A minibinder against peptide deformylase, edit by edit

The starting design is a 64-residue minibinder, modelled against peptide deformylase from the Microgenomates group.

Starting design: MKEYPEKDLLKKVRESLKKNGVPLESIKANKPIKIVFFRMGEEYVFIGYDPKKKLFLVILFYTE

Target: MLKIVTTPNSILTTATKKVEQFDDSLNKLVKEMERVLSAQVNPQGVGLAAPQVGKNLSVFVIKPTPDAKTETFINPRIINFEAGNPEGSEKHAANPQGSEVKKKKKHRLEGCLSIPKIWGSIKRAKKVLFEFKDLNGKAHKKWFSGFKATIIQHEIDHLQGILFTQRALEQNSQLYEEKEGKLKKLLTK

The binder sits on three neighboring patches. Its L17, N20, V22, V36 and F38 gather around P8, a proline in a target loop. Its I35, F37, Y44, F46 and I59 cover a largely nonpolar surface that includes target I118, L169 and L175. Finally, its L60, Y62 and E64 pair backbone to backbone with target K189, L187 and K185, while its R39 and E43 form salt bridges with target E177 and K189, respectively.

Every structure here, and the effect of every edit, comes from computation rather than measurement. Each mutant is built from and compared with the best design so far, called the parent.

Mutant 1. V36W puts tryptophan in place of a valine on the binder's second strand that rests against target P8. Under this edit, the interface is predicted to become much weaker, and the parent stays. No reliable bound arrangement emerges, perhaps because the indole is too large for the space beside the proline.

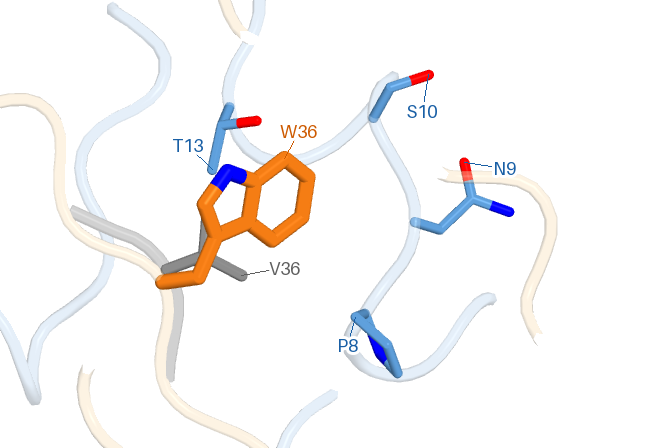
V36W is shown with the old side chain in gray, the new one in orange, and target P8, N9, S10 and T13 in blue. Here and below, any dashes link polar atoms that lie close in one sampled model; the text follows the consensus of the predictions, so the two can differ.

Mutant 2. F38Q, on the same strand, replaces a phenylalanine lying against target T7 and P8. The edit is expected to render the binder far less potent at binding, so F38 stays. The mutant cannot be placed with confidence. A flexible, polar amide is probably a poor substitute for an aromatic face, which is a favorable partner for a proline ring.

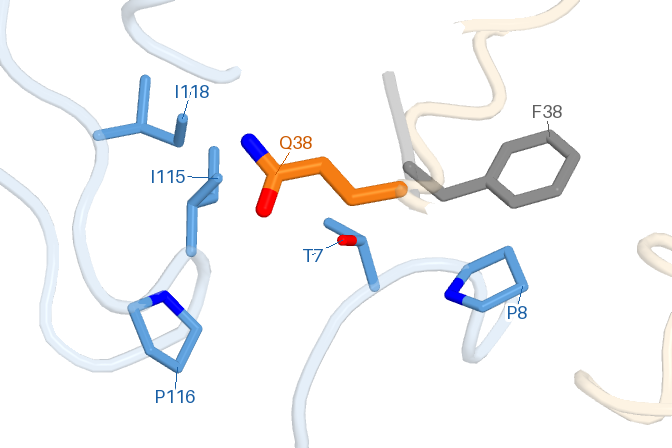
F38Q is laid onto the parent's pose, with target T7, P8, I115, P116 and I118.

Mutant 3. K34R exchanges a binder loop lysine, which touches target T13, for arginine. As I read the prediction, this is a gain for binding, and K34R is carried forward. R34 still touches T13, reaches target G161 and I162, and hydrogen-bonds to the backbone of target Q160 and G161. Since the charge is unchanged, the benefit likely comes from the broad guanidinium group and its additional hydrogen-bond donors.

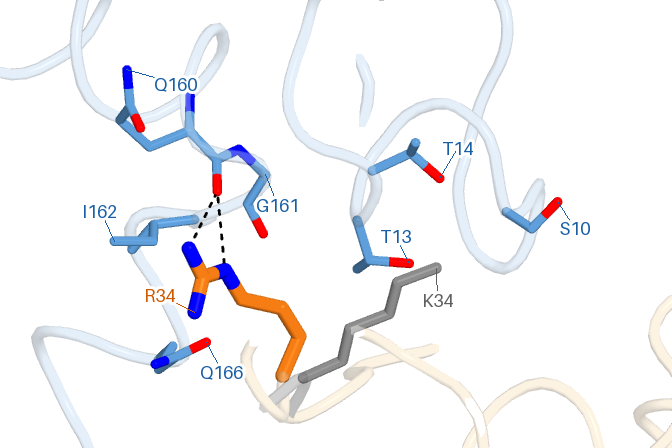
K34R is shown with target S10, T13, T14, Q160, G161, I162 and Q166.

Mutant 4. Y4D replaces a tyrosine on the binder's first strand that has no consistent contact with the target. Predicted binding trails that of the parent, and the edit is dropped. D4 also stays out of the interface, so contacts do not explain the result. Aspartate is generally unfavorable in strands and may unsettle the binder's own fold.

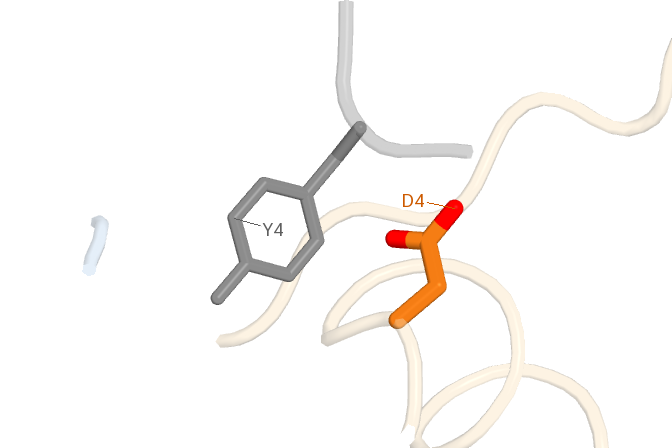
Y4D is shown with the parent laid onto the mutant's pose and no target residue near enough to draw.

Mutant 5. V22F/T63Q changes a binder loop valine beside target P8 and a fourth-strand threonine that hydrogen-bonds to target E177 and touches target K184. This mutant is computed to bind far less tightly than the parent, and neither edit is kept. Its position on the target is uncertain. Phenylalanine may crowd the proline, or glutamine may miss the hydrogen bond, but the two effects cannot be separated.

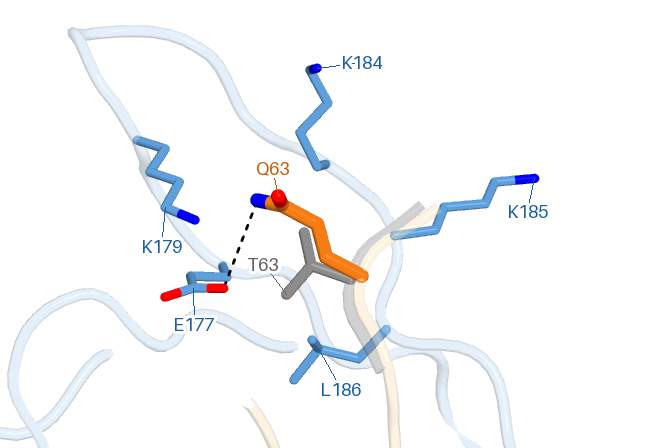
T63Q is shown with target E177, K179, K184, K185 and L186.

Mutant 6. Y62K replaces a fourth-strand tyrosine that pairs with the backbone of target L187 and lies against target L187, T188 and K189. Under this edit, the modelled interface becomes neither clearly stronger nor weaker, and the parent stays. K62 packs only against K189 but keeps the backbone bond to L187, suggesting that the aromatic ring is dispensable here.

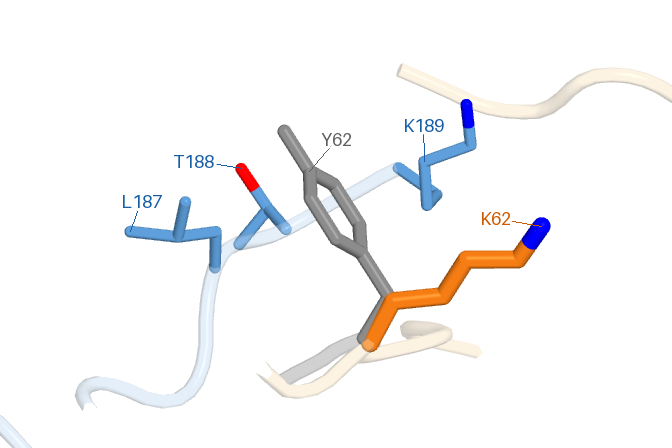
Y62K is shown with target L187, T188 and K189.

Mutant 7. F61L puts leucine in place of the neighboring phenylalanine, which contacts target L186, L187 and T188. The edit is predicted to render the binder far more potent at binding, and it joins K34R in the parent. L61 touches the same residues, and binder F37 regains a contact with target L186 seen in the starting design. The smaller side chain may let the two surfaces settle together while keeping the patch nonpolar.

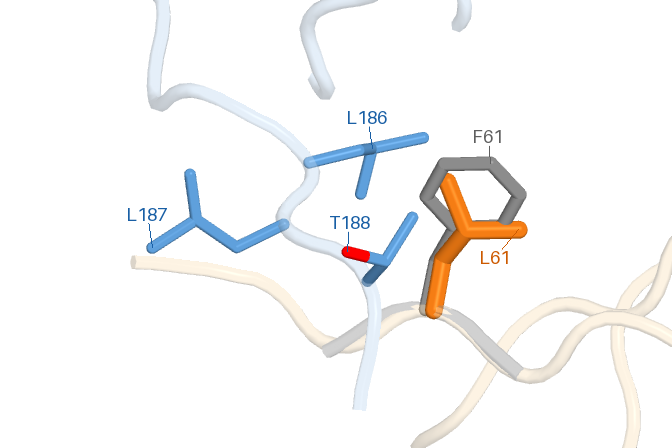
F61L is shown with target L186, L187 and T188.

Mutant 8. N20L swaps an asparagine on the binder's first helix, in contact with target P8, for leucine. To my eye, the prediction makes this a non-event for binding, and N20 stays. L20 touches the proline too, so this spot seems to accept either a polar or a nonpolar side chain of about this size.

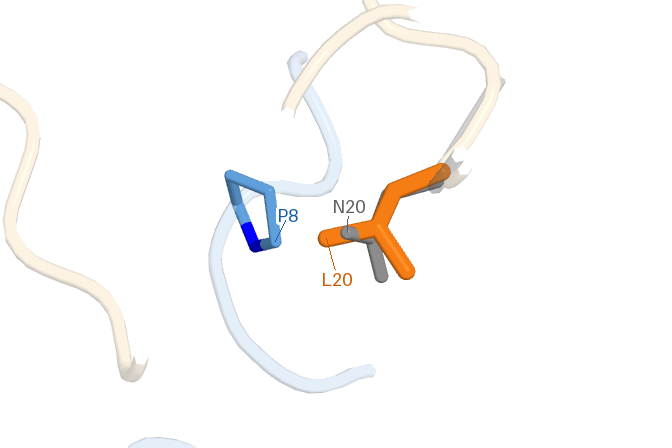
N20L is shown with target P8.

Mutant 9. T63K replaces the binder threonine that hydrogen-bonds to target E177 and rests against both it and target K184. Computed binding falls behind that of the parent, so T63 stays. K63 forms a salt bridge with E177 but sits near the like charge of target K179. Binder F37 loses target L186, and both the E43 salt bridge and the L60 backbone bond to target K189 disappear. The new ion pair apparently cannot pay for these disturbances.

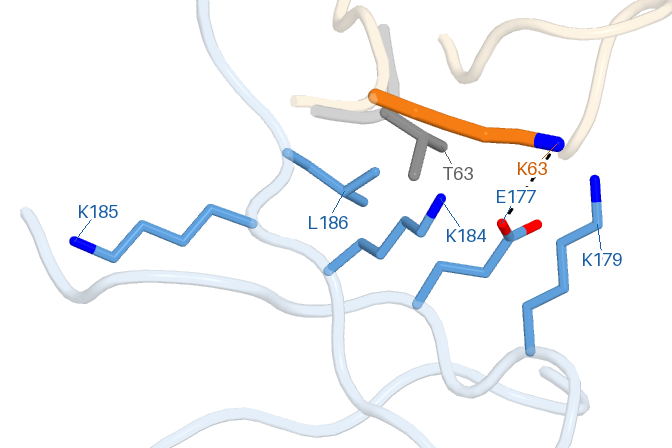
T63K is shown with target E177, K179, K184, K185 and L186.

Mutant 10. I35N/I59M changes two binder isoleucines that touch target L169. I59 is on the fourth strand, while I35, in a loop, also meets target Q166 through packing and a backbone hydrogen bond. The mutant is predicted to bind much less tightly than the parent, and both edits are dropped. N35 keeps the same partners, while M59 moves from L169 to target T188. A polar amide against leucine could be costly, but neither edit is tested alone.

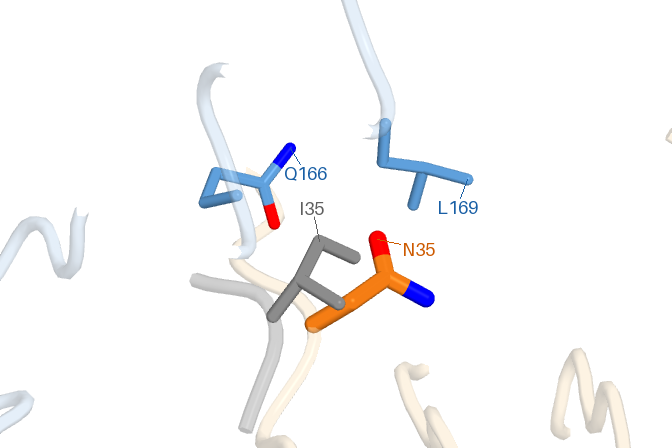
I35N is shown with target Q166 and L169.

Mutant 11. K2M replaces a lysine on the binder's first strand that only grazes target K189. With this edit, the interface is expected to become weaker, and the parent stays. M2 makes no lasting contact with the target, and so small a change in contacts leaves the loss unexplained.

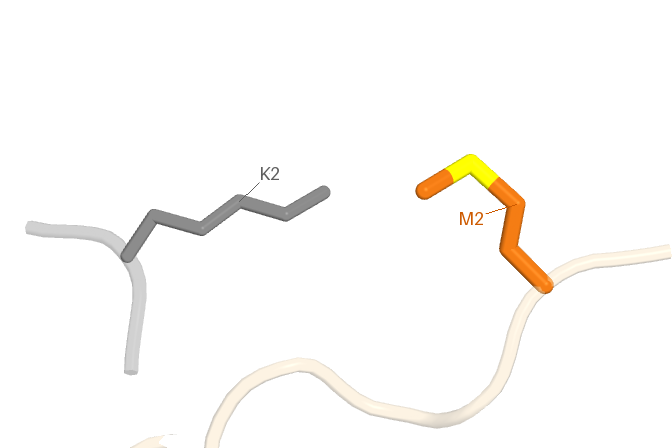
K2M is shown with the parent laid onto the mutant's pose and no target residue within drawing range.

Mutant 12. E64R reverses the charge of the binder's last residue, which pairs with the backbone of target K185 and lies against target K185 and L187. In the prediction, this renders the binder far less potent at binding, so E64 stays. R64 merely brushes target K184. Binder T63 loses its hydrogen bond to target E177 and now touches target L186, which binder F37 leaves. Repulsion from the target's lysines plausibly helps dislodge the end of the chain.

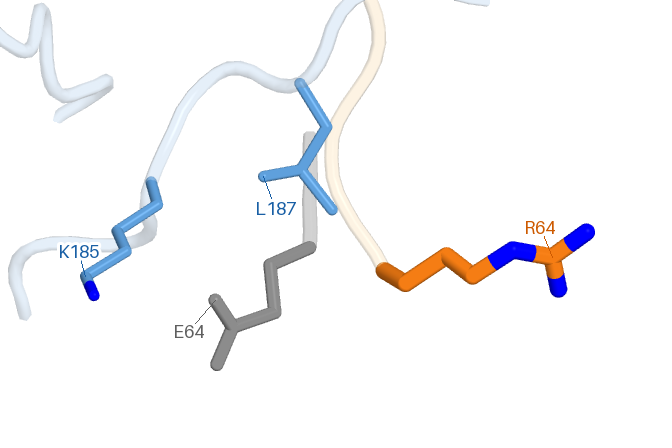
E64R is shown with target K185 and L187.

Mutant 13. R34T/L61D replaces the binder arginine that bonds to the backbone of target Q160 and G161, and the leucine lying against target L186, L187 and T188. I read the computed result as a large loss for binding, and the parent stays. No dependable pose is found. Threonine probably lacks arginine's reach, and aspartate brings a charge to a nonpolar patch, though the share of each is unknown.

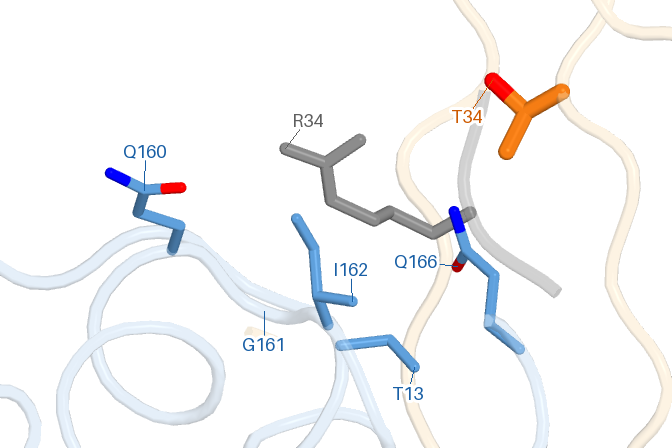
R34T is laid onto the parent's pose, with target T13, Q160, G161, I162 and Q166.

Mutant 14. F46A/I59Q changes a third-strand phenylalanine touching target T165, L169 and L175, and the fourth-strand isoleucine touching L169. Predicted binding surpasses that of the parent, and both edits are carried forward. A46 hardly reaches L169, while Q59 meets target T188 and hydrogen-bonds to the backbone of target K189. Binder E64 gains contact with target K184 and a further hydrogen bond to the backbone of target K185. In exchange, binder L17 and I35 leave target P8 and L169, binder R34 loses its bond to target G161, and binder K12 approaches the like charge of K189. A closer fit along the target's final strand may outweigh these costs, but neither edit can be credited alone.

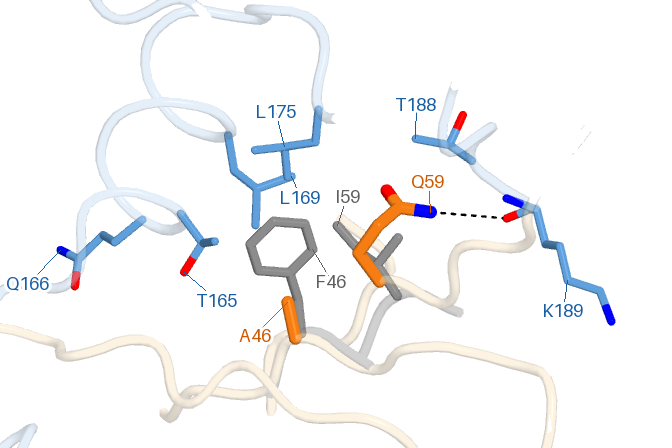
F46A/I59Q is shown with target T165, Q166, L169, L175, T188 and K189.

Mutant 15. V22K puts lysine in place of the binder loop valine that touches target P8. This mutant is modelled as binding far less tightly than the parent, so V22 stays. K22 leaves the proline and only skims target S10. Binder L17 returns to P8, but E64 loses its newly gained contacts. A compact nonpolar side chain seems to suit this spot, which also fits the result for V22F/T63Q.

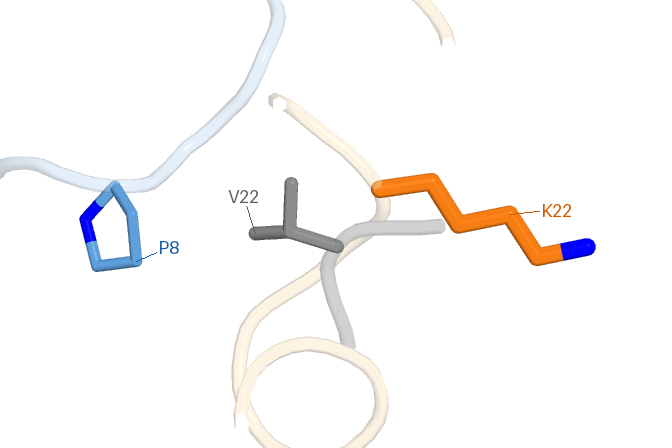
V22K is shown with target P8.

Mutant 16. E64Y replaces the binder's terminal glutamate, which now contacts target K184, K185 and L187 and hydrogen-bonds to the K185 backbone. Under this edit, the predicted interface becomes much weaker, and the parent stays. The pose is too uncertain for new contacts to be read. Since tyrosine is neutral, losing the carboxylate near the target's lysines may be costly even without a charge reversal.

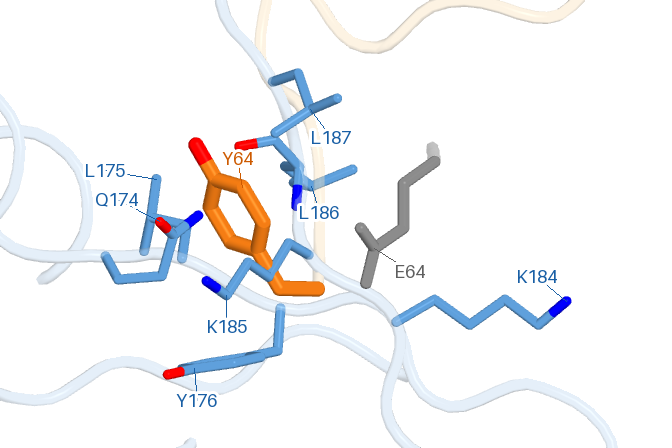
E64Y is laid onto the parent's pose, with target Q174, L175, Y176, K184, K185, L186 and L187.

Mutant 17. E64W puts tryptophan in place of that same glutamate beside target K184, K185 and L187. The edit is expected to leave the binder far less potent at binding, and it is dropped. Again no trustworthy placement emerges. Arginine, tyrosine and tryptophan are all larger than glutamate and all lack its negative charge, so size, charge or both could be responsible.

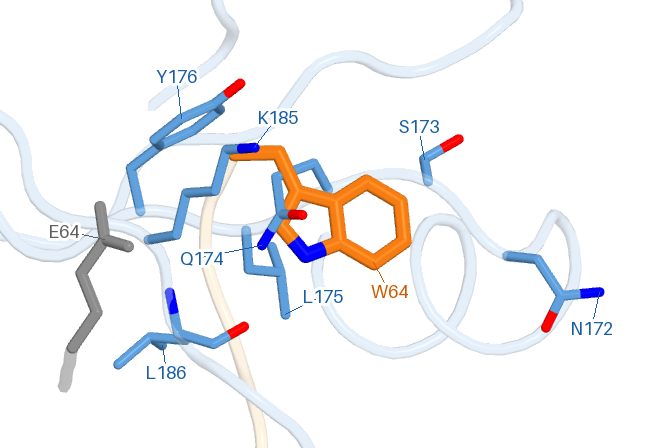
E64W is laid onto the parent's pose, with target N172, S173, Q174, L175, Y176, K185 and L186.

The best design overall carries K34R/F46A/I59Q/F61L. Its interface is modelled with confidence, and its predicted binding is far better than that of the starting design.

Final design: MKEYPEKDLLKKVRESLKKNGVPLESIKANKPIRIVFFRMGEEYVAIGYDPKKKLFLVQLLYTE

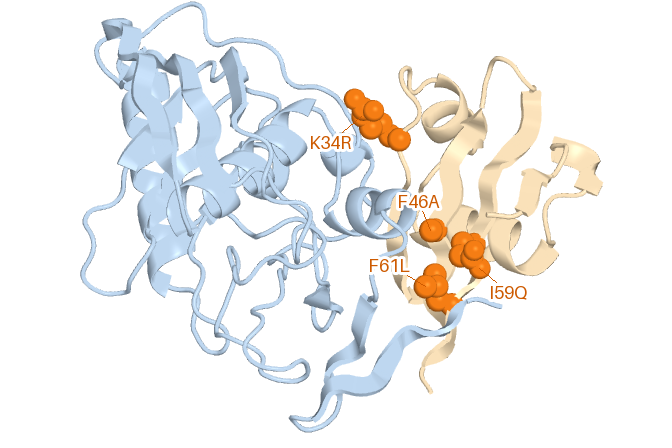
The final complex is shown with the target in pale blue, the binder in pale orange, and the side chains that differ from the start as orange spheres.

Around target P8, the predictions favor a fitted nonpolar cluster, with compact valines at binder positions 22 and 36 and an aromatic ring at 38. At position 34 they favor arginine, which reaches the backbone of target Q160. Binder F37 and Y44 cover the central nonpolar patch and R39 pairs with target E177, although no mutant tests these three. Alanine at binder position 46 and glutamine at 59 are favored as a pair.

Along the target's final strand, the predictions favor intact backbone pairing through binder positions 60, 62 and 64, with leucine at 61, threonine at 63 facing target E177, and glutamate at 64. Positions 20 and 62 each tolerate the one substitution tried. The changes to avoid are extra bulk or charge at the valines beside the proline, a polar replacement for F38, lysine at 63, and large aromatic or positive residues at 64. The predictions also favor keeping binder K2 and Y4, even though these residues make little or no contact with the target.